The target is the bacterial sulfurtransferase-like selenium metabolism protein YedF.

Target sequence: MPMPDSETVLLIPRYGMGNAEPDLQLKVMSTYLKLLDENNLLPAIICFYTEGVKLTVEGSPVLDVLQSLEAKGVRIIVCVNCLTYYDLSDKFRVGIECGLTDIIEAQWHASKVLSL

Starting nanobody binder, numbered sequentially along the chain: QVQLQESGGGLVQAGGSLRLSCAASGNIRDSDRMGWYRQAPGKEREFVASIILDDYTRYADSVKGRFTISRDNAKNTVYLQMNSLKPEDTAVYYCAVEKFILFRPPERETYWGQGTQVTVSS

Backbone model:
């Protein structure tokens, strides 16, 4: 059975991947997560912060794929200060509400950190 | 190890107020979730309120607008201000701390206090 890669942490700071037009950034982010899920390329932790927290709330196109990754053992952590900033606390749908201290701990203890 | 001690419970008439306190010992981070649950006789324990840091709060619908959770991170203490109390609020109130474990099972560890009785008479 495939297991999450204990060495890999993903950081998602934006509502999209890369630097481009917003709809392309979101399309590439959605495809990236879908391909991780379909191919069982499972990071240990995915961290959402700043604008990235919008991917974890009601209306996000990636809720189903994030839930699928979580069911496979991927830990998804989401910055509560960022949810508060955007007034999204009541719309939170996937992951674990955490502080920036938890994101820092993930970064410092991972062997490989990928920022999308 | 986290140890929790509640205080502030008691008997109060409907419409009155009480303030519960819970002092935590051990390693508690500001990002750990602290909260309150309650259990009336013959019922399951139910969520009341929680807080992360000092301003990320959640409340059960039954207590919104009447109860306020707050936290003093320097003292590792969480408070529940209970206003406009109703007989339905009668229960044992439990303090809880939930720690998230990043890299190993269990993913979450929850520590509970002994509980403090709140009784609201009509």
């Amino acid at each position: 059975m495939p297991m999450p890669d204990s060495e890999t942490v993903l950081l998602i700071p934006r509502y999209g991947m890369g630097n481009a037009e917003p709809d392309l950034q979101l399309k590439v982010m959605s495809t990236y997560l879908k391909l991780l899920d379909e191919n069982n390329l499972l990071p240990a932790i995915i961290c959402f912060y700043t604008e990235g927290v919008k991917l974890t709330v009601e209306g996000s196109p990636v809720l189903d794929v994030l839930q699928s990754l979580e069911a496979k053992g991927v830990r998804i952590i989401v910055c509560v200060n960022c949810l508060t900033y955007y007034d999204l606390s009541d719309k939170f749908r996937v992951g674990i509400e955490c502080g920036l201290t938890d994101i820092i701990e993930a970064q410092w203890h991972a062997s490989k950190v990928l920022s999308l | 190890q986290v140890q929790l001690q509640e205080s502030g419970g008691g008997l109060v008439q409907a419409g009155g107020s009480l303030r519960l306190s819970c002092a935590a010992s051990g390693n508690i981070r500001d990002s750990d979730r602290m909260g309150w649950y309650r259990q009336a006789p013959g019922k399951e324990r139910e969520f009341v309120a929680s807080i992360i840091l000092d301003d990320y709060t959640r409340y059960a619908d039954s207590v919104k607008g009447r109860f306020t959770i707050s936290r003093d991170n320097a003292k590792n203490t969480v408070y529940l201000q209970m206003n406009s109390l109703k007989p339905e609020d009668t229960a044992v109130y439990y303090c809880a701390v939930e720690k998230f474990i990043l890299f190993r099972p269990p993913e979450r560890e929850t520590y509970w206090g002994q509980g403090t009785q709140v009784t609201v008479s009509s």

All structures and binding effects here are computed rather than measured, and may be mistaken.

## Step 1: position 58

There is reason to expect that swapping R to V at position 58 makes binding plainly weaker than in the reference, the best design so far. In CDR2, R58 forms a salt bridge with target E97 and a hydrogen bond to the backbone of target S89. Valine can form neither, and only grazes target S89 and D90. New contacts elsewhere, including a salt bridge from binder K64 to target D90, apparently do not compensate. The starting design remains the reference.

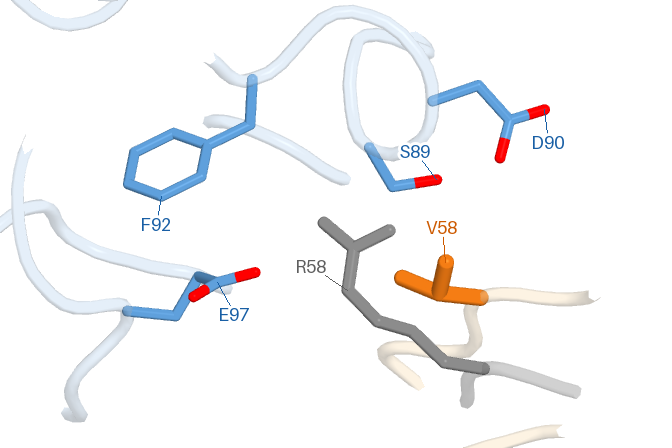
R to V at position 58 near target S89, D90 and E97, with the old side chain gray, the new one orange and target residues blue. In every panel, a dashed line is a polar contact in that particular model; the discussion ignores those that don't recur across predictions.

## Step 2: position 29

The binder is modified by R to S at position 29, and its predicted affinity falls sharply. R29, in CDR1, pairs with the acidic D102 and E105 on a target helix. The serine variant cannot be placed reliably on the target, which suggests that these salt bridges help anchor the binder. R29 stays.

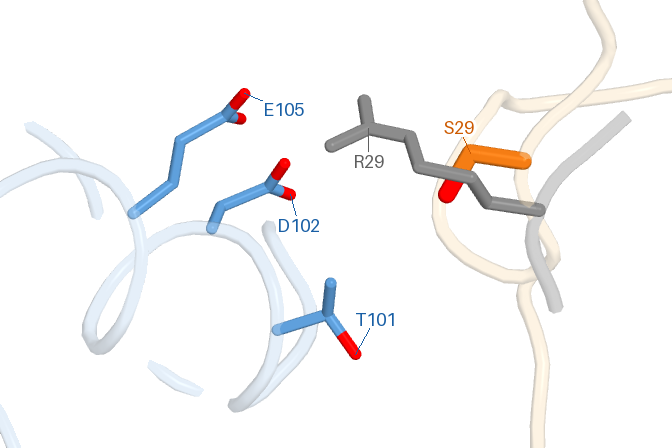
R to S at position 29, beside target T101, D102 and E105.

## Step 3: position 105

Next to the reference, the variant with P to S at position 105 is predicted to bind far worse. Binder P105, in CDR3, only brushes target R75, yet no dependable complex emerges without it. So faint a contact does not explain the loss; the proline ring may instead hold the loop in shape. The swap is dropped.

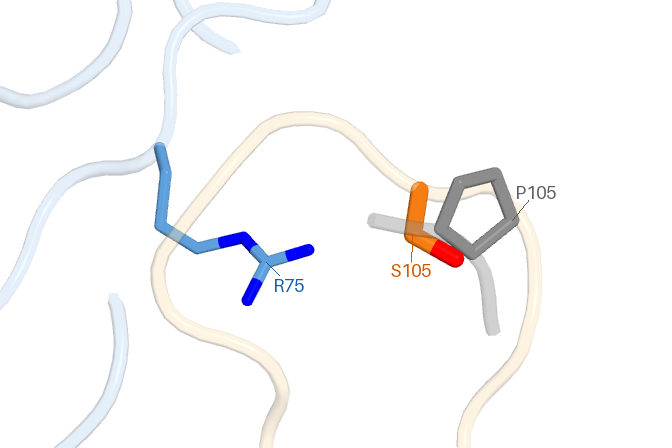
P to S at position 105, beside target R75.

## Step 4: position 55

With D to N introduced at position 55, the computed affinity plainly rises. Both side chains make only glancing contact with target N81 from CDR2, so the contacts do not account for the gain. Removing a negative charge may suit a binding site that includes several acidic residues. This variant becomes the reference.

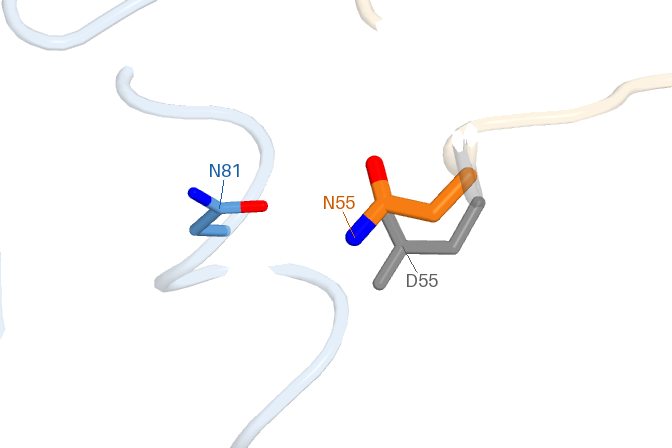
D to N at position 55, beside target N81.

## Step 5: position 103

There is reason to expect that F to R at position 103 makes binding much weaker. The ring of F103, in CDR3, lies against target I45, A106 and H109, where a strand meets a helix. With arginine, the binding arrangement becomes uncertain, probably because a charged group is costly to bury on this largely nonpolar patch. F103 stays.

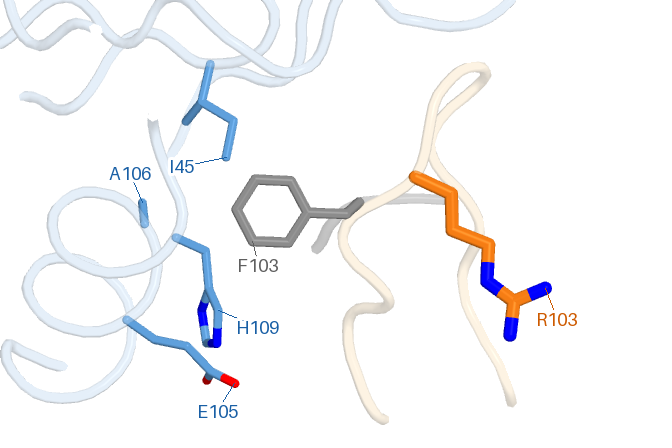
F to R at position 103, among target I45, A106 and H109.

## Step 6: position 103

The swap of F to S at position 103 modifies the same site, and predicted affinity again falls steeply. Serine leaves the binder without a trustworthy placement. It carries no charge, so charge cannot be the whole problem here: covering target I45, A106 and H109 seems to require a large nonpolar surface. The reference is unchanged.

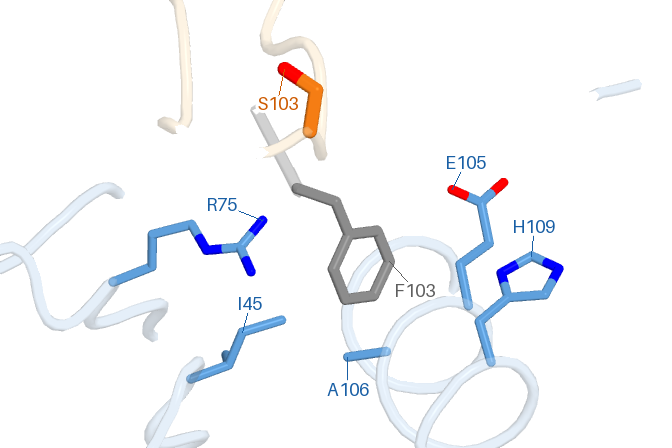
F to S at position 103, among target I45, A106 and H109.

## Step 7: position 53

Compared with the reference, the variant with L to F at position 53 is expected to bind plainly worse. L53, in CDR2, skims target V80 and N81, whereas phenylalanine presses against V80 and G99. Elsewhere, however, binder R29 loses its salt bridge to target E105, binder S31 its hydrogen bond to target D102, and binder F100 its contact with target R75. The larger ring may gain local packing by displacing the neighboring loops. L53 stays.

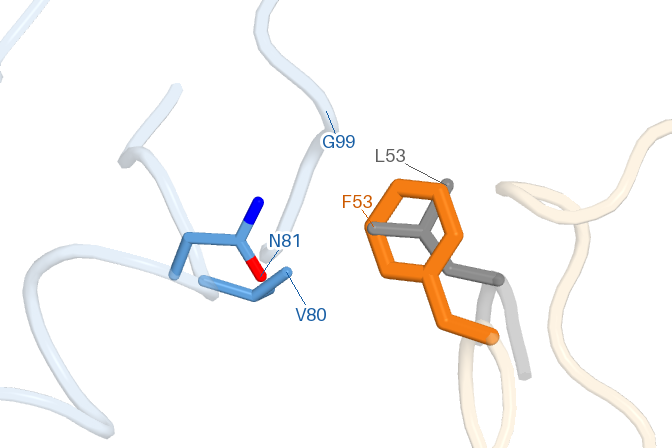
L to F at position 53, near target V80, N81 and G99.

## Step 8: position 103

With F to M introduced at position 103, the modelled affinity falls a long way. Methionine keeps the contact with target H109 but gives up I45 and A106. Binder F100 also parts from target C98, and binder L102 from target A106. A flexible nonpolar chain seems a poor substitute for a flat ring, which may also steady its CDR3 neighbors. The swap is discarded.

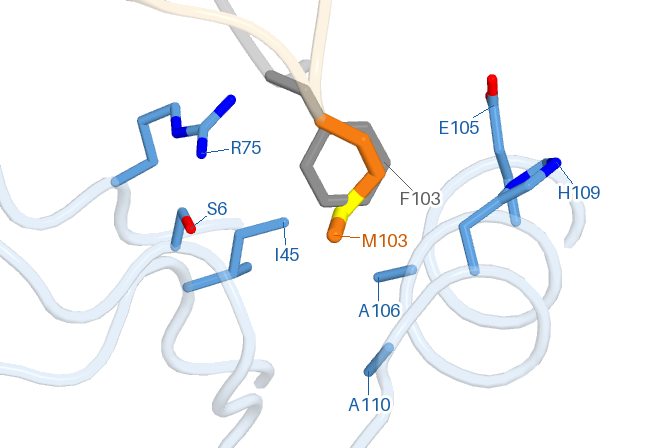
M in place of F at position 103, near target I45, A106 and H109.

## Step 9: position 56

There is reason to expect that Y to T at position 56 greatly weakens binding. Y56, in CDR2, nestles against target V80, L83, S89 and E97 and forms a hydrogen bond with E97. The threonine variant yields no convincing complex. Although threonine also has a hydroxyl, it is probably too short to reach E97 or fill the space. Y56 stays.

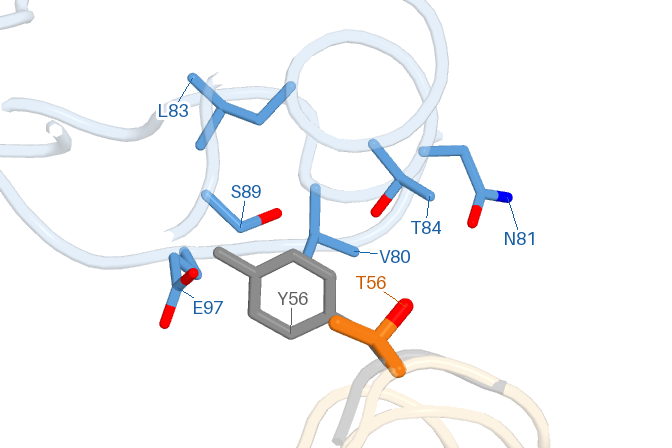
Y to T at position 56, among target V80, L83, S89 and E97.

## Step 10: position 100

The binder is modified by F to L at position 100, and its predicted affinity plainly rises. F100, in CDR3, lies across target R75, I77, I96 and C98. Leucine keeps I77 and I96, releases R75 and C98, and reaches target D102, while binder F103 gains contact with target A44. The smaller side chain may let the loop settle more comfortably against the target's strands. This variant, which also carries N55, becomes the reference.

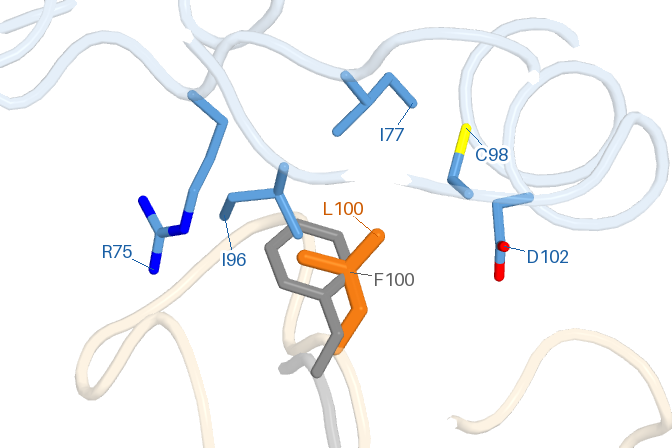
F to L at position 100, near target R75, I77, I96, C98 and D102.

## Step 11: position 58

Next to the reference, the variant with R to T at position 58 is predicted to bind plainly worse. The salt bridge to target E97 and the hydrogen bond to the target's S89 backbone disappear, and threonine finds no lasting partner. Together with the valine result, this suggests that the site calls for reach and positive charge, which a short polar group cannot supply. R58 stays.

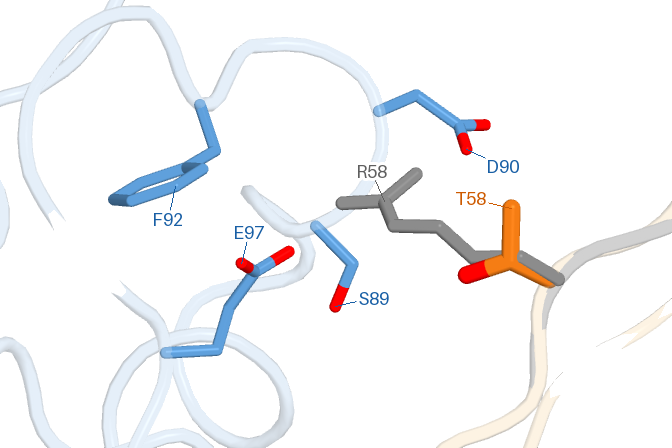
R to T at position 58, near target S89, D90 and E97.

## Step 12: position 56

With Y to L introduced at position 56, the computed affinity drops heavily. Of the tyrosine's partners on the target, leucine retains only S89. Binder R58 also loses its bonds to target S89 and E97, hinting that the tyrosine helps position it. New contacts of binder R29 with target T101 and binder S31 with target C98 do not appear to repair the damage. The reference stands.

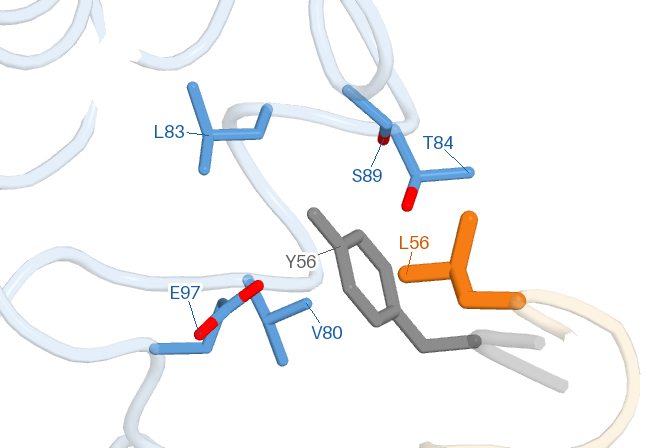
Y to L at position 56, among target V80, L83, S89 and E97.

## Step 13: position 56

There is reason to expect that Y to F at position 56 makes binding plainly weaker. Phenylalanine still rests against target V80, S89 and E97, but the hydrogen bond to E97 and the contact with L83 are gone. The penalty is milder than with threonine or leucine, suggesting that the ring does much of the work and the hydroxyl adds to it. Tyrosine is retained.

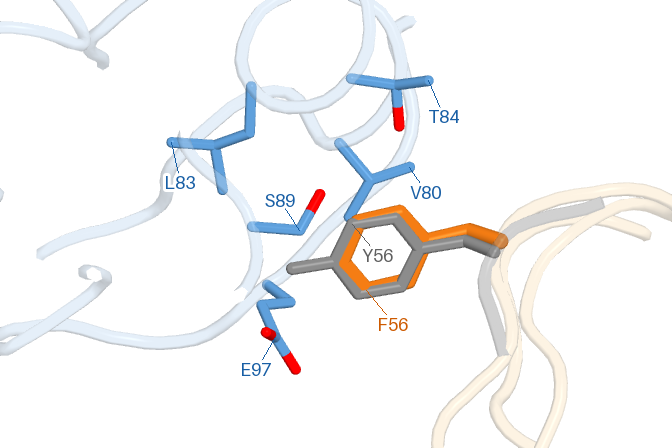
Y to F at position 56, among target V80, L83, S89 and E97.

## Step 14: position 53

The binder is modified by L to I at position 53, and its predicted affinity holds about steady. In the present reference L53 leans on target V80, while isoleucine only brushes V80 and N81. This contact seems to contribute little, and the site tolerates a side chain of equal size better than it does phenylalanine. With no clear gain, L53 stays.

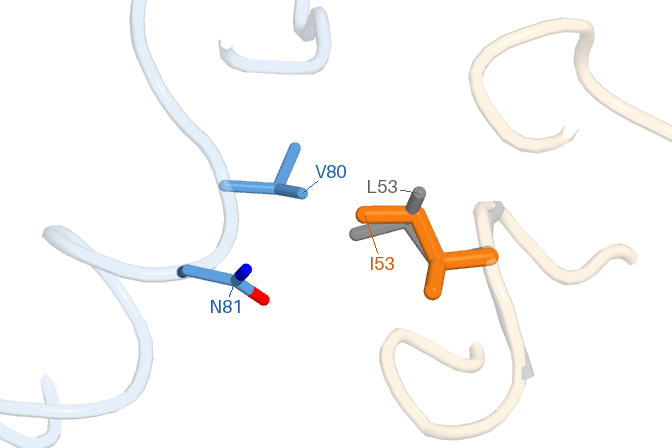
L to I at position 53, beside target V80 and N81.

## Step 15: position 56

Set against the reference, the variant with Y to V at position 56 is expected to bind far worse. Valine holds on to target V80 but loses L83, S89 and E97, including the hydrogen bond. Binder F103 meanwhile trades target A44 for E7. As with leucine, a nonpolar side chain without the ring seems unable to span this site. The swap is dropped.

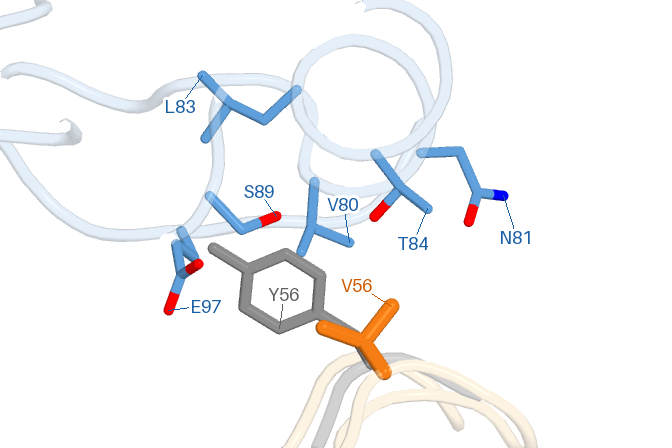
Y to V at position 56, among target V80, L83, S89 and E97.

## Step 16: position 31

With S to R introduced at position 31, the predicted affinity falls sharply. S31, in CDR1, forms a hydrogen bond with target D102. Arginine might seem a natural partner for that acid, but the variant has no well-defined binding mode. It may be too bulky here, or crowd binder R29, which already engages target D102 and E105. S31 stays.

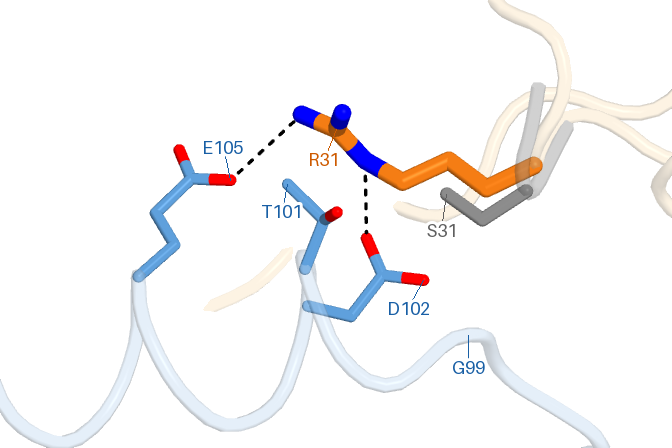
S to R at position 31, near target T101, D102 and E105.

## Step 17: position 103

There is reason to expect that F to I at position 103 makes binding much weaker. In the present reference, F103 spreads over target V9, A44, I45, A106 and H109. Isoleucine maintains no contact with the target, and binder L100 loses target I77. As with methionine, being hydrophobic appears insufficient without the ring's breadth. The reference is unchanged.

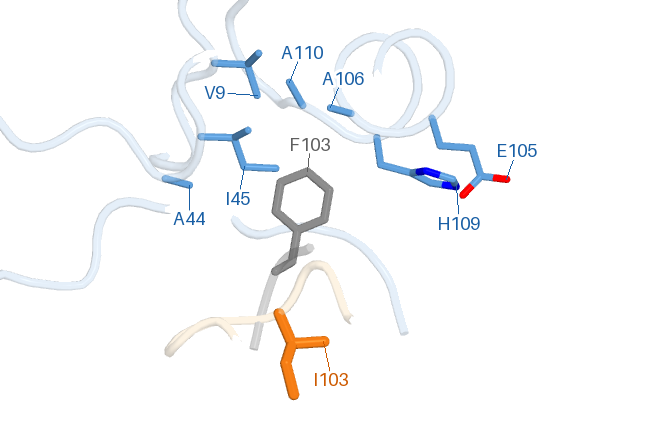
F to I at position 103, near target V9, A44, I45, A106 and H109.

## Step 18: position 107

The binder is modified by E to P at position 107, and its computed affinity plainly rises. E107, in CDR3, lies against target R75 and I96 but also comes close to the like-charged target E70. Proline keeps only the R75 contact, and binder F103 lets go of target V9 and A44. The gain despite these losses may come from relieving charge repulsion, stiffening the loop, or both. This variant becomes the reference.

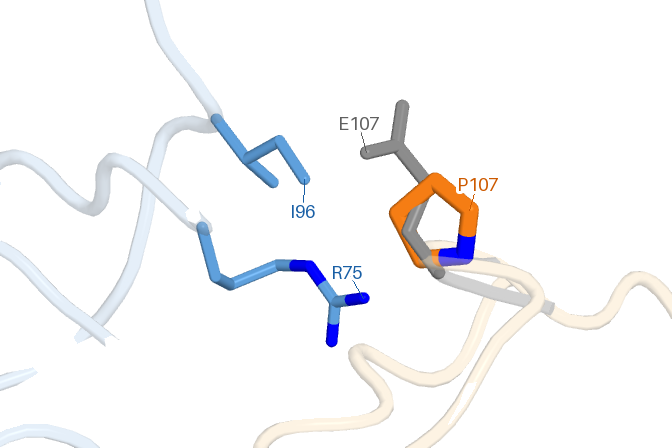
E to P at position 107, beside target R75 and I96.

## The resulting design

The best design overall carries D to N at position 55, F to L at position 100 and E to P at position 107. It is predicted to bind far better than the starting nanobody, with a confidently modelled interface.

Final sequence: QVQLQESGGGLVQAGGSLRLSCAASGNIRDSDRMGWYRQAPGKEREFVASIILDNYTRYADSVKGRFTISRDNAKNTVYLQMNSLKPEDTAVYYCAVEKLILFRPPPRETYWGQGTQVTVSS

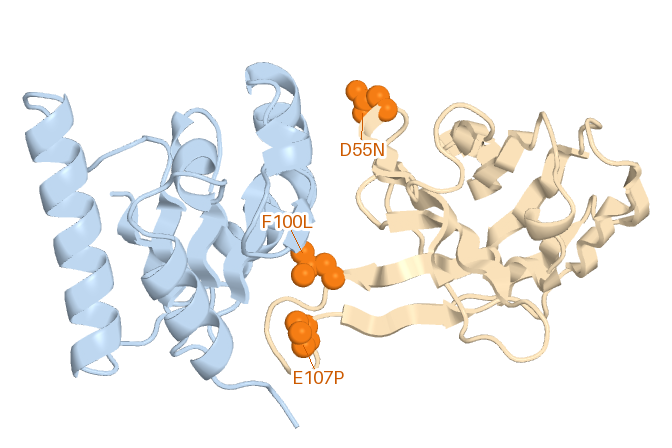
The final complex, with the target pale blue, the binder pale orange and the side chains that differ from the start shown as orange spheres.

## What the target wants

The predictions favor positive charges directed at the target's acidic residues: binder R29 for target D102 and E105, and binder R58 for target E97, which also pairs with the untested binder R33. Binder position 31 does better with a small hydrogen-bonding serine than with another arginine.

They also favor aromatic rings at binder positions 56 and 103. Tyrosine at 56 covers target V80, L83 and S89 and bonds to E97, while phenylalanine at 103 covers target I45, A106 and H109. Every nonaromatic replacement tried at either position carries a large predicted cost. Rings do not suit every site, however: leucine is preferred at binder position 100, against target I77 and I96, and leucine or isoleucine at 53.

In CDR3, the models favor proline at binder positions 105 and 107, in a loop where the backbone of binder I101 and L102 forms hydrogen bonds with target R75. They argue against acidic side chains at binder positions 55 and 107, and against added bulk that wins a local contact while disturbing salt bridges and hydrogen bonds elsewhere.